# Fitting a minibinder to a MaoC domain protein

A phenylalanine sits on an accessible strand of the target, a MaoC domain protein from Ruegeria, with a tyrosine and the methionines of the amino terminus nearby. A 94-residue minibinder was designed against this surface. All structures and outcomes here were computed, and none was measured at the bench.

Target sequence: MTMYWEDFPAGFRYESDPWEMTGEEIMDFARKWDPQPFHIDPEAAKDGPFGGIIASGWHTLVTAFERWYASGLWAEASMGSPGMTDVKWMVPVRPGDRLRVVATVIDSTASRSRPDRGRITVLSEIYNQDGQKVAEYSGINILRRRP

Starting binder: MKSFKIIYPLKGKSKIKEVEMSMIPEEGKFYLYVKIHRKDGSKIEYLAKLKSEEEVYDKFRRILEALQKHDKSKDSDDEKLLEKLEKIMEEKPR

Predicted complex (target, then binder):
Amino acid sequence: MTMYWEDFPAGFRYESDPWEMTGEEIMDFARKWDPQPFHIDPEAAKDGPFGGIIASGWHTLVTAFERWYASGLWAEASMGSPGMTDVKWMVPVRPGDRLRVVATVIDSTASRSRPDRGRITVLSEIYNQDGQKVAEYSGINILRRRP
Amino acid sequence: MKSFKIIYPLKGKSKIKEVEMSMIPEEGKFYLYVKIHRKDGSKIEYLAKLKSEEEVYDKFRRILEALQKHDKSKDSDDEKLLEKLEKIMEEKPR
Repeated sequence: MTMYWEDFPAGFRYESDPWEMTGEEIMDFARKWDPQPFHIDPEAAKDGPFGGIIASGWHTLVTAFERWYASGLWAEASMGSPGMTDVKWMVPVRPGDRLRVVATVIDSTASRSRPDRGRITVLSEIYNQDGQKVAEYSGINILRRRP
Repeated sequence: MKSFKIIYPLKGKSKIKEVEMSMIPEEGKFYLYVKIHRKDGSKIEYLAKLKSEEEVYDKFRRILEALQKHDKSKDSDDEKLLEKLEKIMEEKPR
């Protein structure tokens, strides 16, 4: 199933089901991409600034993006992205936390120079099982218009 | 298919605020739950229990098309939209 630029007005909202951030996944991701001691070493993390293992902030972002993409809503219409802005990490994500993402279209604009496409700006807000916002970011999707 | 929810806002003069659509795979079945929120706070709910992901996406796509067409109309007819949505949700699979 594919939606096009016209199908994403400002105020459109996607809400994922929750997913678990397991300790194994947290450490596996961080060993490859962000090997700070408090992401990969439980003993070092215990004595560190967070009192235990926490997820890399990048891991939180990519798992949230994957849920938005895996919805299948816009994948076929996608023409890529020129960037993201306003990345914030607010609450540590710990082994066993269950996260969910709320993606809200905050701006939707047709391309003036390219009539076959438009762009949406999507605020992604990531929450844990306690309803705390752990992170957020704004991303831009370039989408084909309906043929 | 993973479970997710879409909230589609309606603009302008419509007395419908938004339409909420939840796609839920559970126990070998697939559910489409539709909740229509009116601006006065009242709501209308439909549930379709389907045997395939494809059938859920077909109903979802048809609802989106109806919402978009209604939203493009300046002086749109809410009762026609509600009738259309009801027909889509109550249509039986084969």

The binder's first strand paired with the target's backbone at Arg13 and Glu15, laying side chains over target Phe12, Tyr14 and Leu73. Its first helix covered target Met1 and Met3. Every substitution below was made in the binder, and each mutant was compared with the baseline, the best design up to that point.

## The first strand and the helix beside it

Lysine 2 to arginine with tyrosine 57 to glutamate: a better binder, by prediction. In the binder's opening loop, Arg2 kept the salt bridge to target Glu66 and still lay against the like-charged Arg67. On the helix, Glu57 retained the contact with target Met1 and added a hydrogen bond to its backbone. Binder Met23 also reached that methionine, and binder Lys11 bonded to the backbone of target Ala10. Both substitutions entered the baseline.

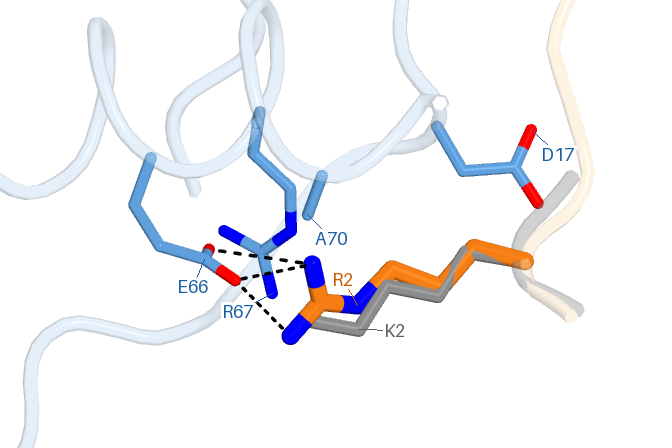
Lysine 2 to arginine, with the old side chain gray, the new one orange, and target Asp17, Glu66, Arg67 and Ala70 blue. Only one of the repeated predictions is pictured each time, with dashes for its possible hydrogen bonds; only those that persist from model to model count as bonds in the text.

The predicted effect on affinity of isoleucine 6 to valine with glutamine 68 to lysine was beneficial. The smaller Val6 still rested on target Phe12 and Tyr14. Lys68 traded contact with target Glu6 for a salt bridge to Asp7, plausibly a good match despite the nearby target Arg146. Binder Glu18 also gained a salt bridge to target Arg13. Both substitutions were carried forward.

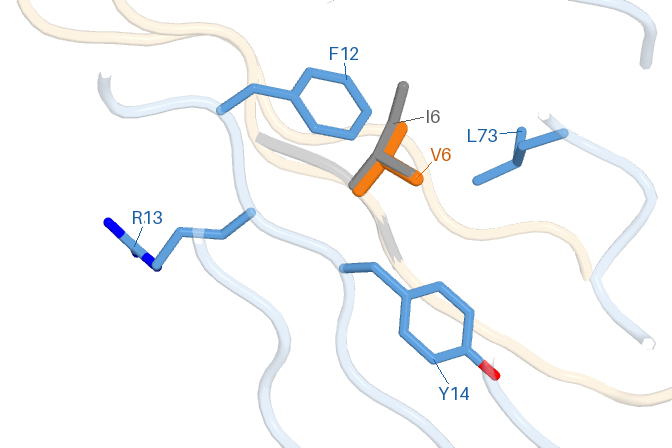
Isoleucine 6 to valine beside target Phe12, Arg13, Tyr14 and Leu73.

With leucine 64 to alanine and glutamate 65 to alanine in place, predicted binding fell sharply. Leu64 had covered target Met3 and Asp7, while Glu65 had paired with target Arg146. Neither alanine kept a lasting contact, and binder Lys68 lost its bridge to target Asp7. Methyl groups were probably too short to span the gap from the helix. The baseline stood.

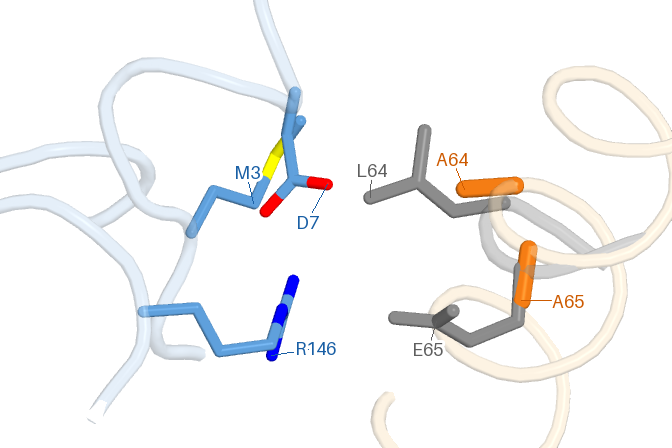
Leucine 64 and glutamate 65 to alanine, facing target Met3, Asp7 and Arg146.

Modelled binding with phenylalanine 4 to methionine and glutamate 18 to glutamine roughly held. Met4 kept the ring's contacts with target Met1, Tyr14 and Ser71 but missed Leu73. On the second strand, neutral Gln18 only grazed target Arg13. A flexible hydrophobic side chain apparently sufficed, even without that salt bridge, but neither change was kept.

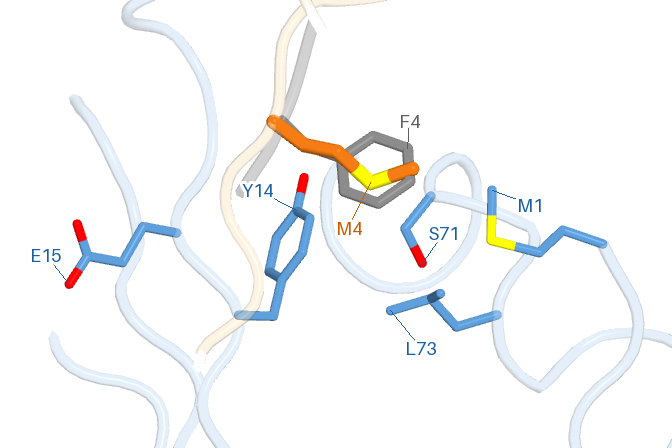
Phenylalanine 4 to methionine among target Met1, Tyr14, Ser71 and Leu73.

For lysine 11 to arginine with lysine 68 to arginine, computed affinity was essentially unaltered. Arg11, in a loop, lost the bond to target Ala10 and merely brushed target Pro9. Arg68 preserved the bridge to target Asp7 and also touched Glu6, while binder Glu65 lost its pairing with target Arg146. Gains and losses may have cancelled, and the baseline remained.

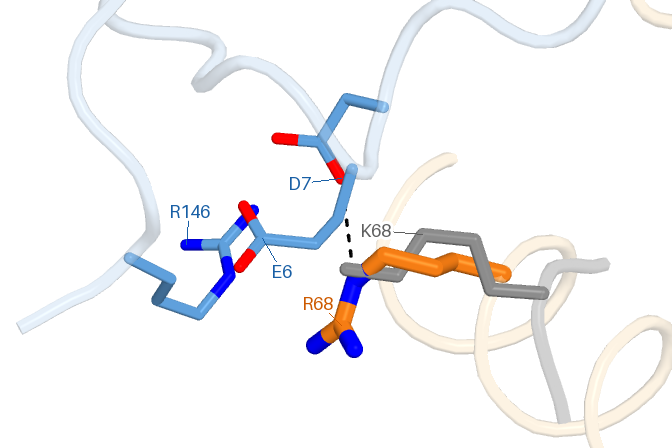
Lysine 68 to arginine near target Glu6, Asp7 and Arg146.

## Along the paired strands and over target Met3

Proline 9 to glutamine with methionine 23 to histidine: a far worse binder, by prediction. Binder Pro9 had nestled against target Pro9, Gly11 and Phe12, and binder Met23 against target Met1. The mutant could not be placed reliably and was dropped. Polar groups may have suited these packing sites poorly, but no dependable structure showed which mattered.

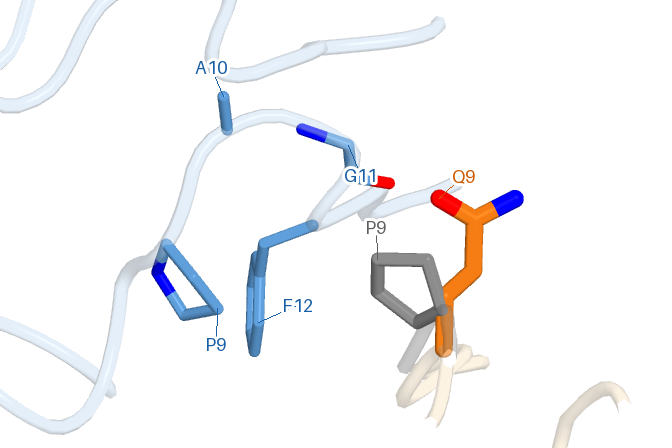
Binder proline 9 to glutamine beside target Pro9, Ala10, Gly11 and Phe12.

The expected effect on affinity of isoleucine 7 to threonine with leucine 64 to glycine was strongly detrimental. Thr7 kept the backbone bond and packing with target Arg13 but no longer touched Glu15. Gly64 left target Met3 and Asp7 without the leucine's cover. Glycine also tends to destabilize helices, which may have added to the cost. The pair was discarded.

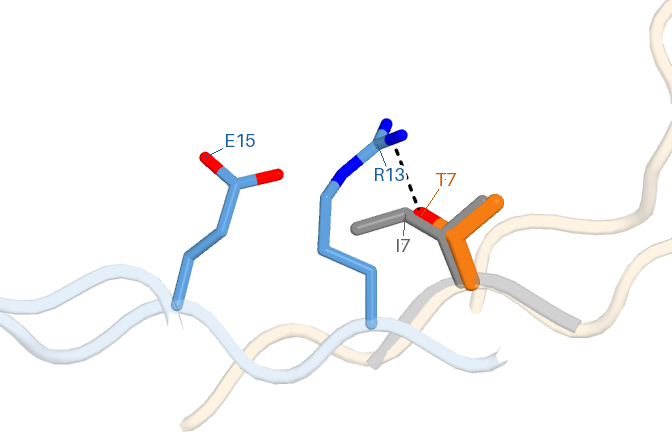
Isoleucine 7 to threonine opposite target Arg13 and Glu15.

With serine 3 to arginine and lysine 68 to arginine in place, predicted binding stayed about level. Arg3 lay against target Asp17 without the serine's hydrogen bond and formed no salt bridge, a reminder that neighboring opposite charges need not pair. Arg68 again bridged to target Asp7, while binder Glu18 lost its bridge to target Arg13. Neither substitution was adopted.

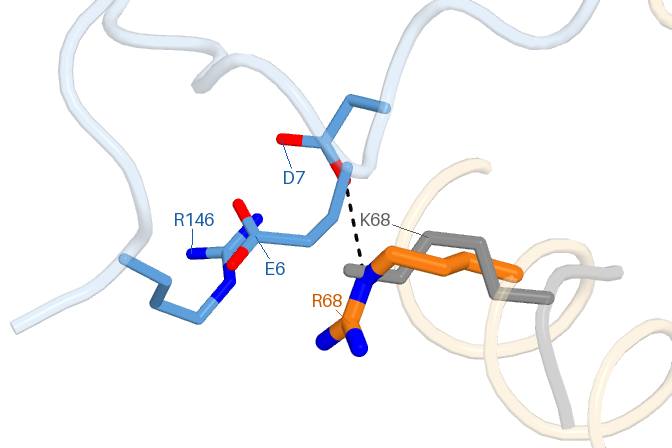
Lysine 68 to arginine with target Glu6, Asp7 and Arg146.

Computed binding with proline 9 to leucine and leucine 64 to lysine worsened greatly. No trustworthy arrangement of the complex emerged, and the mutant was set aside. It had given up the rigid proline against target Phe12 and put a charge where leucine had covered target Met3. Either change could have been responsible.

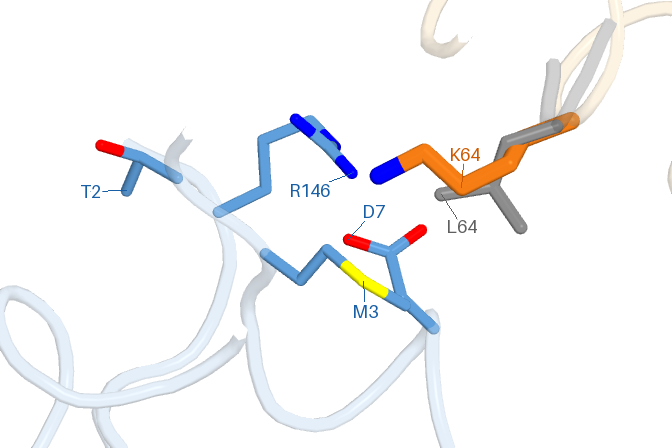
Leucine 64 to lysine near target Thr2, Met3, Asp7 and Arg146.

For phenylalanine 4 to tryptophan with valine 6 to serine, predicted affinity was severely compromised. The original side chains had together covered target Phe12, Tyr14 and Leu73. Tryptophan may have crowded this patch, and serine offered it little nonpolar surface, but the mutant's placement was too uncertain to test either idea. It was not retained.

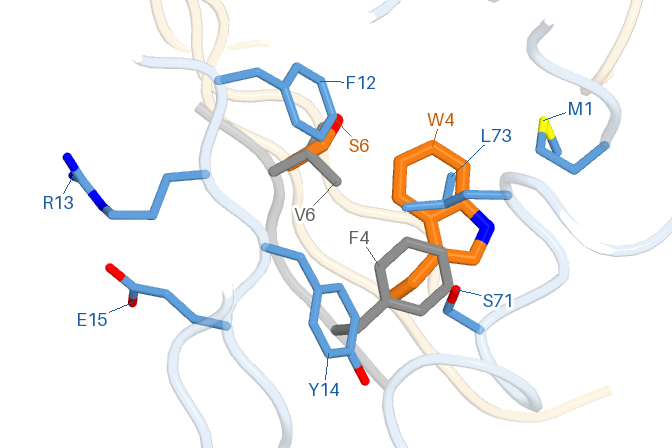
Phenylalanine 4 to tryptophan and valine 6 to serine over target Phe12, Tyr14, Ser71 and Leu73.

Serine 3 to asparagine with isoleucine 7 to threonine: probably a neutral change in modelled binding. Asn3 replaced the serine's hydrogen bond to target Asp17 with one between backbones. Thr7 again held target Arg13 and let go of Glu15, suggesting that the isoleucine's extra packing was dispensable. The baseline did not change.

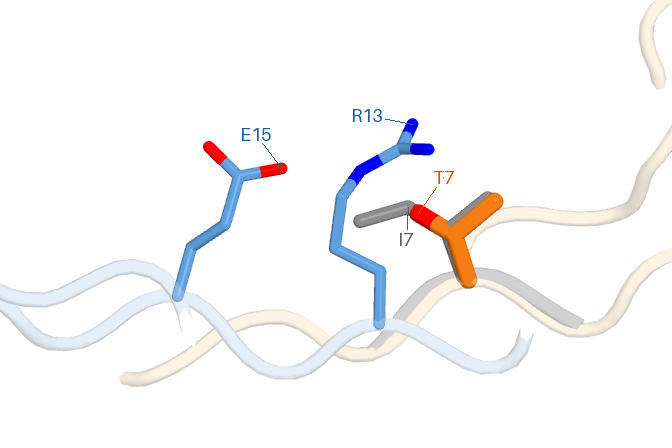
Isoleucine 7 to threonine alongside target Arg13 and Glu15.

## The target's amino terminus and aromatic patch

The computed effect on affinity of glutamate 18 to arginine with glutamate 57 to threonine was heavily detrimental. Arg18 lost the bridge to target Arg13, whose charge it now shared, and the shorter Thr57 neither touched nor bonded to target Met1. Binder Phe4, Val6 and Pro9 also shed some packing, so the disturbance seemed to spread along the strand. Both changes were rejected.

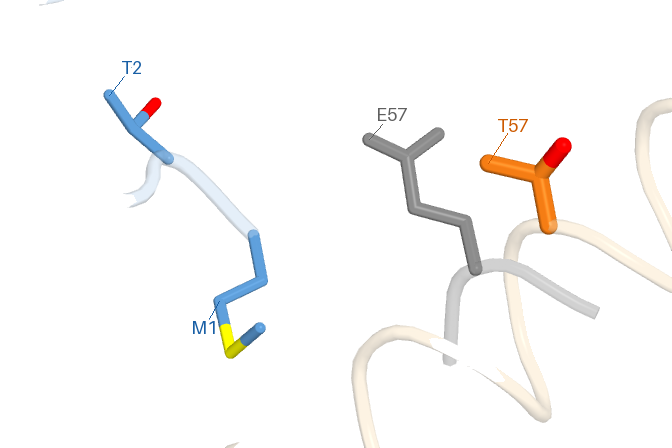
Glutamate 57 to threonine beside target Met1 and Thr2.

With phenylalanine 4 to lysine and lysine 68 to methionine in place, expected binding fell. Lys4 touched target Tyr14 and bonded to the backbone of Ser71, but abandoned Met1 and Leu73. Met68 touched target Asp7 without a charge to pair with it. Each site had plausibly received the chemistry better suited to the other, and the baseline stood.

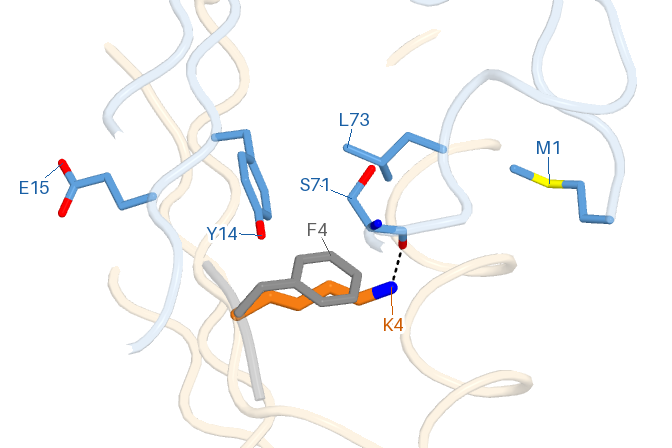
Phenylalanine 4 to lysine among target Met1, Tyr14, Ser71 and Leu73.

Predicted binding with phenylalanine 4 to tyrosine and glutamate 18 to valine worsened. Tyr4 kept target Tyr14 and Leu73 but lost Met1 and Ser71, and Val18 made no lasting contact. Loss of the bridge to target Arg13 had been tolerated earlier, so that alone seemed an insufficient explanation. The mutant was dropped.

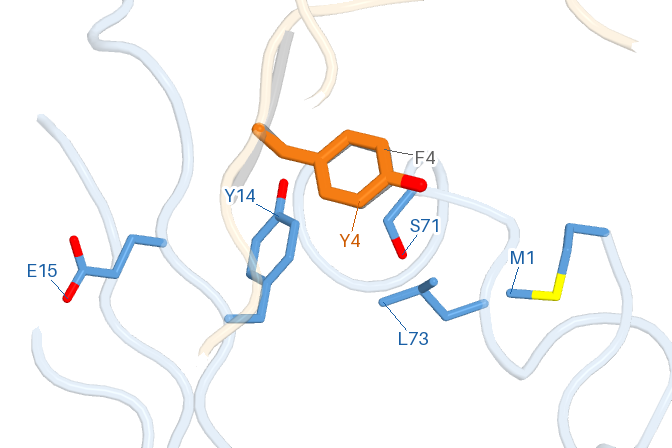
Phenylalanine 4 to tyrosine with target Met1, Tyr14, Ser71 and Leu73.

## Both faces of the first strand

For lysine 5 to phenylalanine with isoleucine 7 to methionine, modelled affinity was compromised. The backbone bonds to target Glu15 and Arg13 survived, but Met7 no longer touched Glu15, and binder Phe4 slipped off target Tyr14 and Ser71. Removing a positive charge beside the target's glutamate may also have hurt. Neither change was kept.

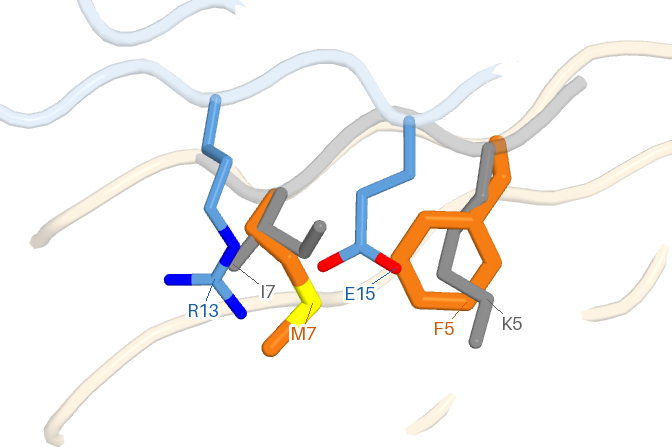
Lysine 5 to phenylalanine and isoleucine 7 to methionine opposite target Arg13 and Glu15.

Isoleucine 7 to tyrosine with lysine 11 to leucine: probably neutral for predicted binding. Tyr7 reproduced the isoleucine's contacts with target Arg13 and Glu15, while Leu11 lost the bond to target Ala10 and binder Val56 reached target Met1. Binder Phe4 again left target Tyr14 and Ser71, so that slip did not by itself explain the previous result. The baseline remained.

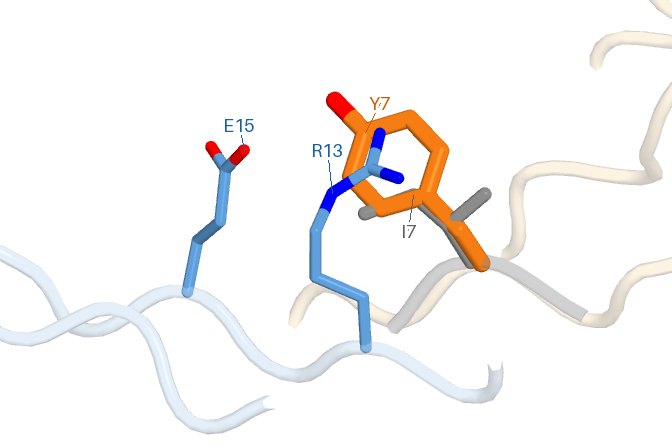
Isoleucine 7 to tyrosine against target Arg13 and Glu15.

The predicted effect on affinity of isoleucine 7 to threonine with arginine 61 to leucine was beneficial. Thr7 kept its backbone pairing and this time made a further hydrogen bond to target Arg13. On the helix, Arg61 had lacked a steady partner, whereas Leu61 settled on target Met1 and Met3. Extending the hydrophobic cover was a plausible gain, although the leucine was never tested alone. Both substitutions joined the baseline.

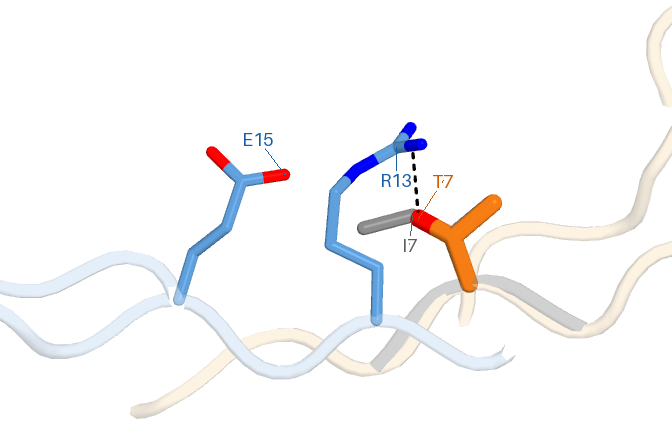
Isoleucine 7 to threonine next to target Arg13 and Glu15.

With valine 6 to phenylalanine and glutamate 57 to aspartate in place, computed binding fell steeply. Phe6 added target Tyr14 to the valine's contacts with Phe12 and Leu73, and Asp57 still touched target Met1. However, binder Phe4 lost target Tyr14 and Ser71, and binder Arg2 came away from target Arg67. The larger ring may have displaced its neighbor, though the aspartate's share was unresolved. The pair was discarded.

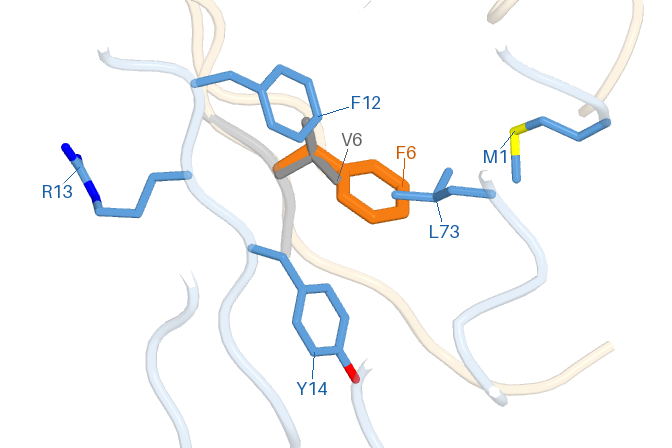
Valine 6 to phenylalanine over target Met1, Phe12, Tyr14 and Leu73.

## The whole interface

The best design carried lysine 2 to arginine, isoleucine 6 to valine, isoleucine 7 to threonine, tyrosine 57 to glutamate, arginine 61 to leucine and glutamine 68 to lysine. Its interface was modelled with confidence, and it was predicted to bind far better than the starting design.

Final binder: MRSFKVTYPLKGKSKIKEVEMSMIPEEGKFYLYVKIHRKDGSKIEYLAKLKSEEEVEDKFLRILEALKKHDKSKDSDDEKLLEKLEKIMEEKPR

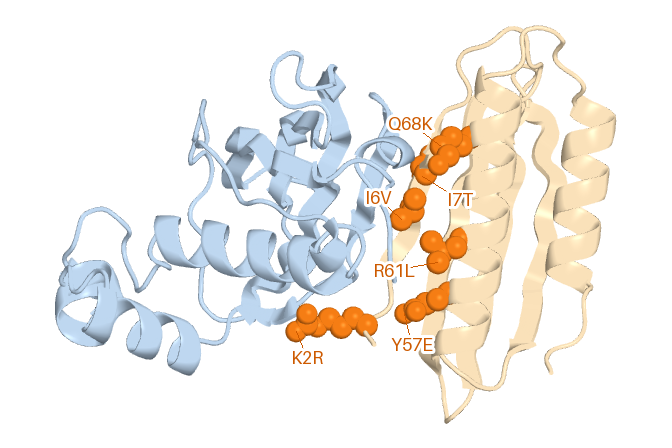
The final complex, with the target pale blue, the binder pale orange and the side chains that differ from the start as orange spheres.

The predictions favored a binder strand paired through positions 5 and 7 with target Glu15 and Arg13, presenting binder Phe4, Val6, Tyr8 and Pro9 to the surface around target Phe12 and Tyr14. Position 4 suited phenylalanine or methionine, and position 6 a compact hydrophobic residue, while position 7 accepted several shapes. On the helix, they favored binder Phe60, Leu61 and Leu64 over target Met1 and Met3. Around the rim, the preferred designs had glutamate at 57 by the target's amino terminus, and positive charges at 2 and 68 facing target Glu66 and Asp7.

Because substitutions came in pairs, the cautions are inferences. The predictions disfavored mutants that replaced binder Pro9 or Leu64, shortened Glu57, put serine or phenylalanine at 6, put tryptophan, tyrosine or lysine at 4, or set a positive charge at 18 opposite target Arg13.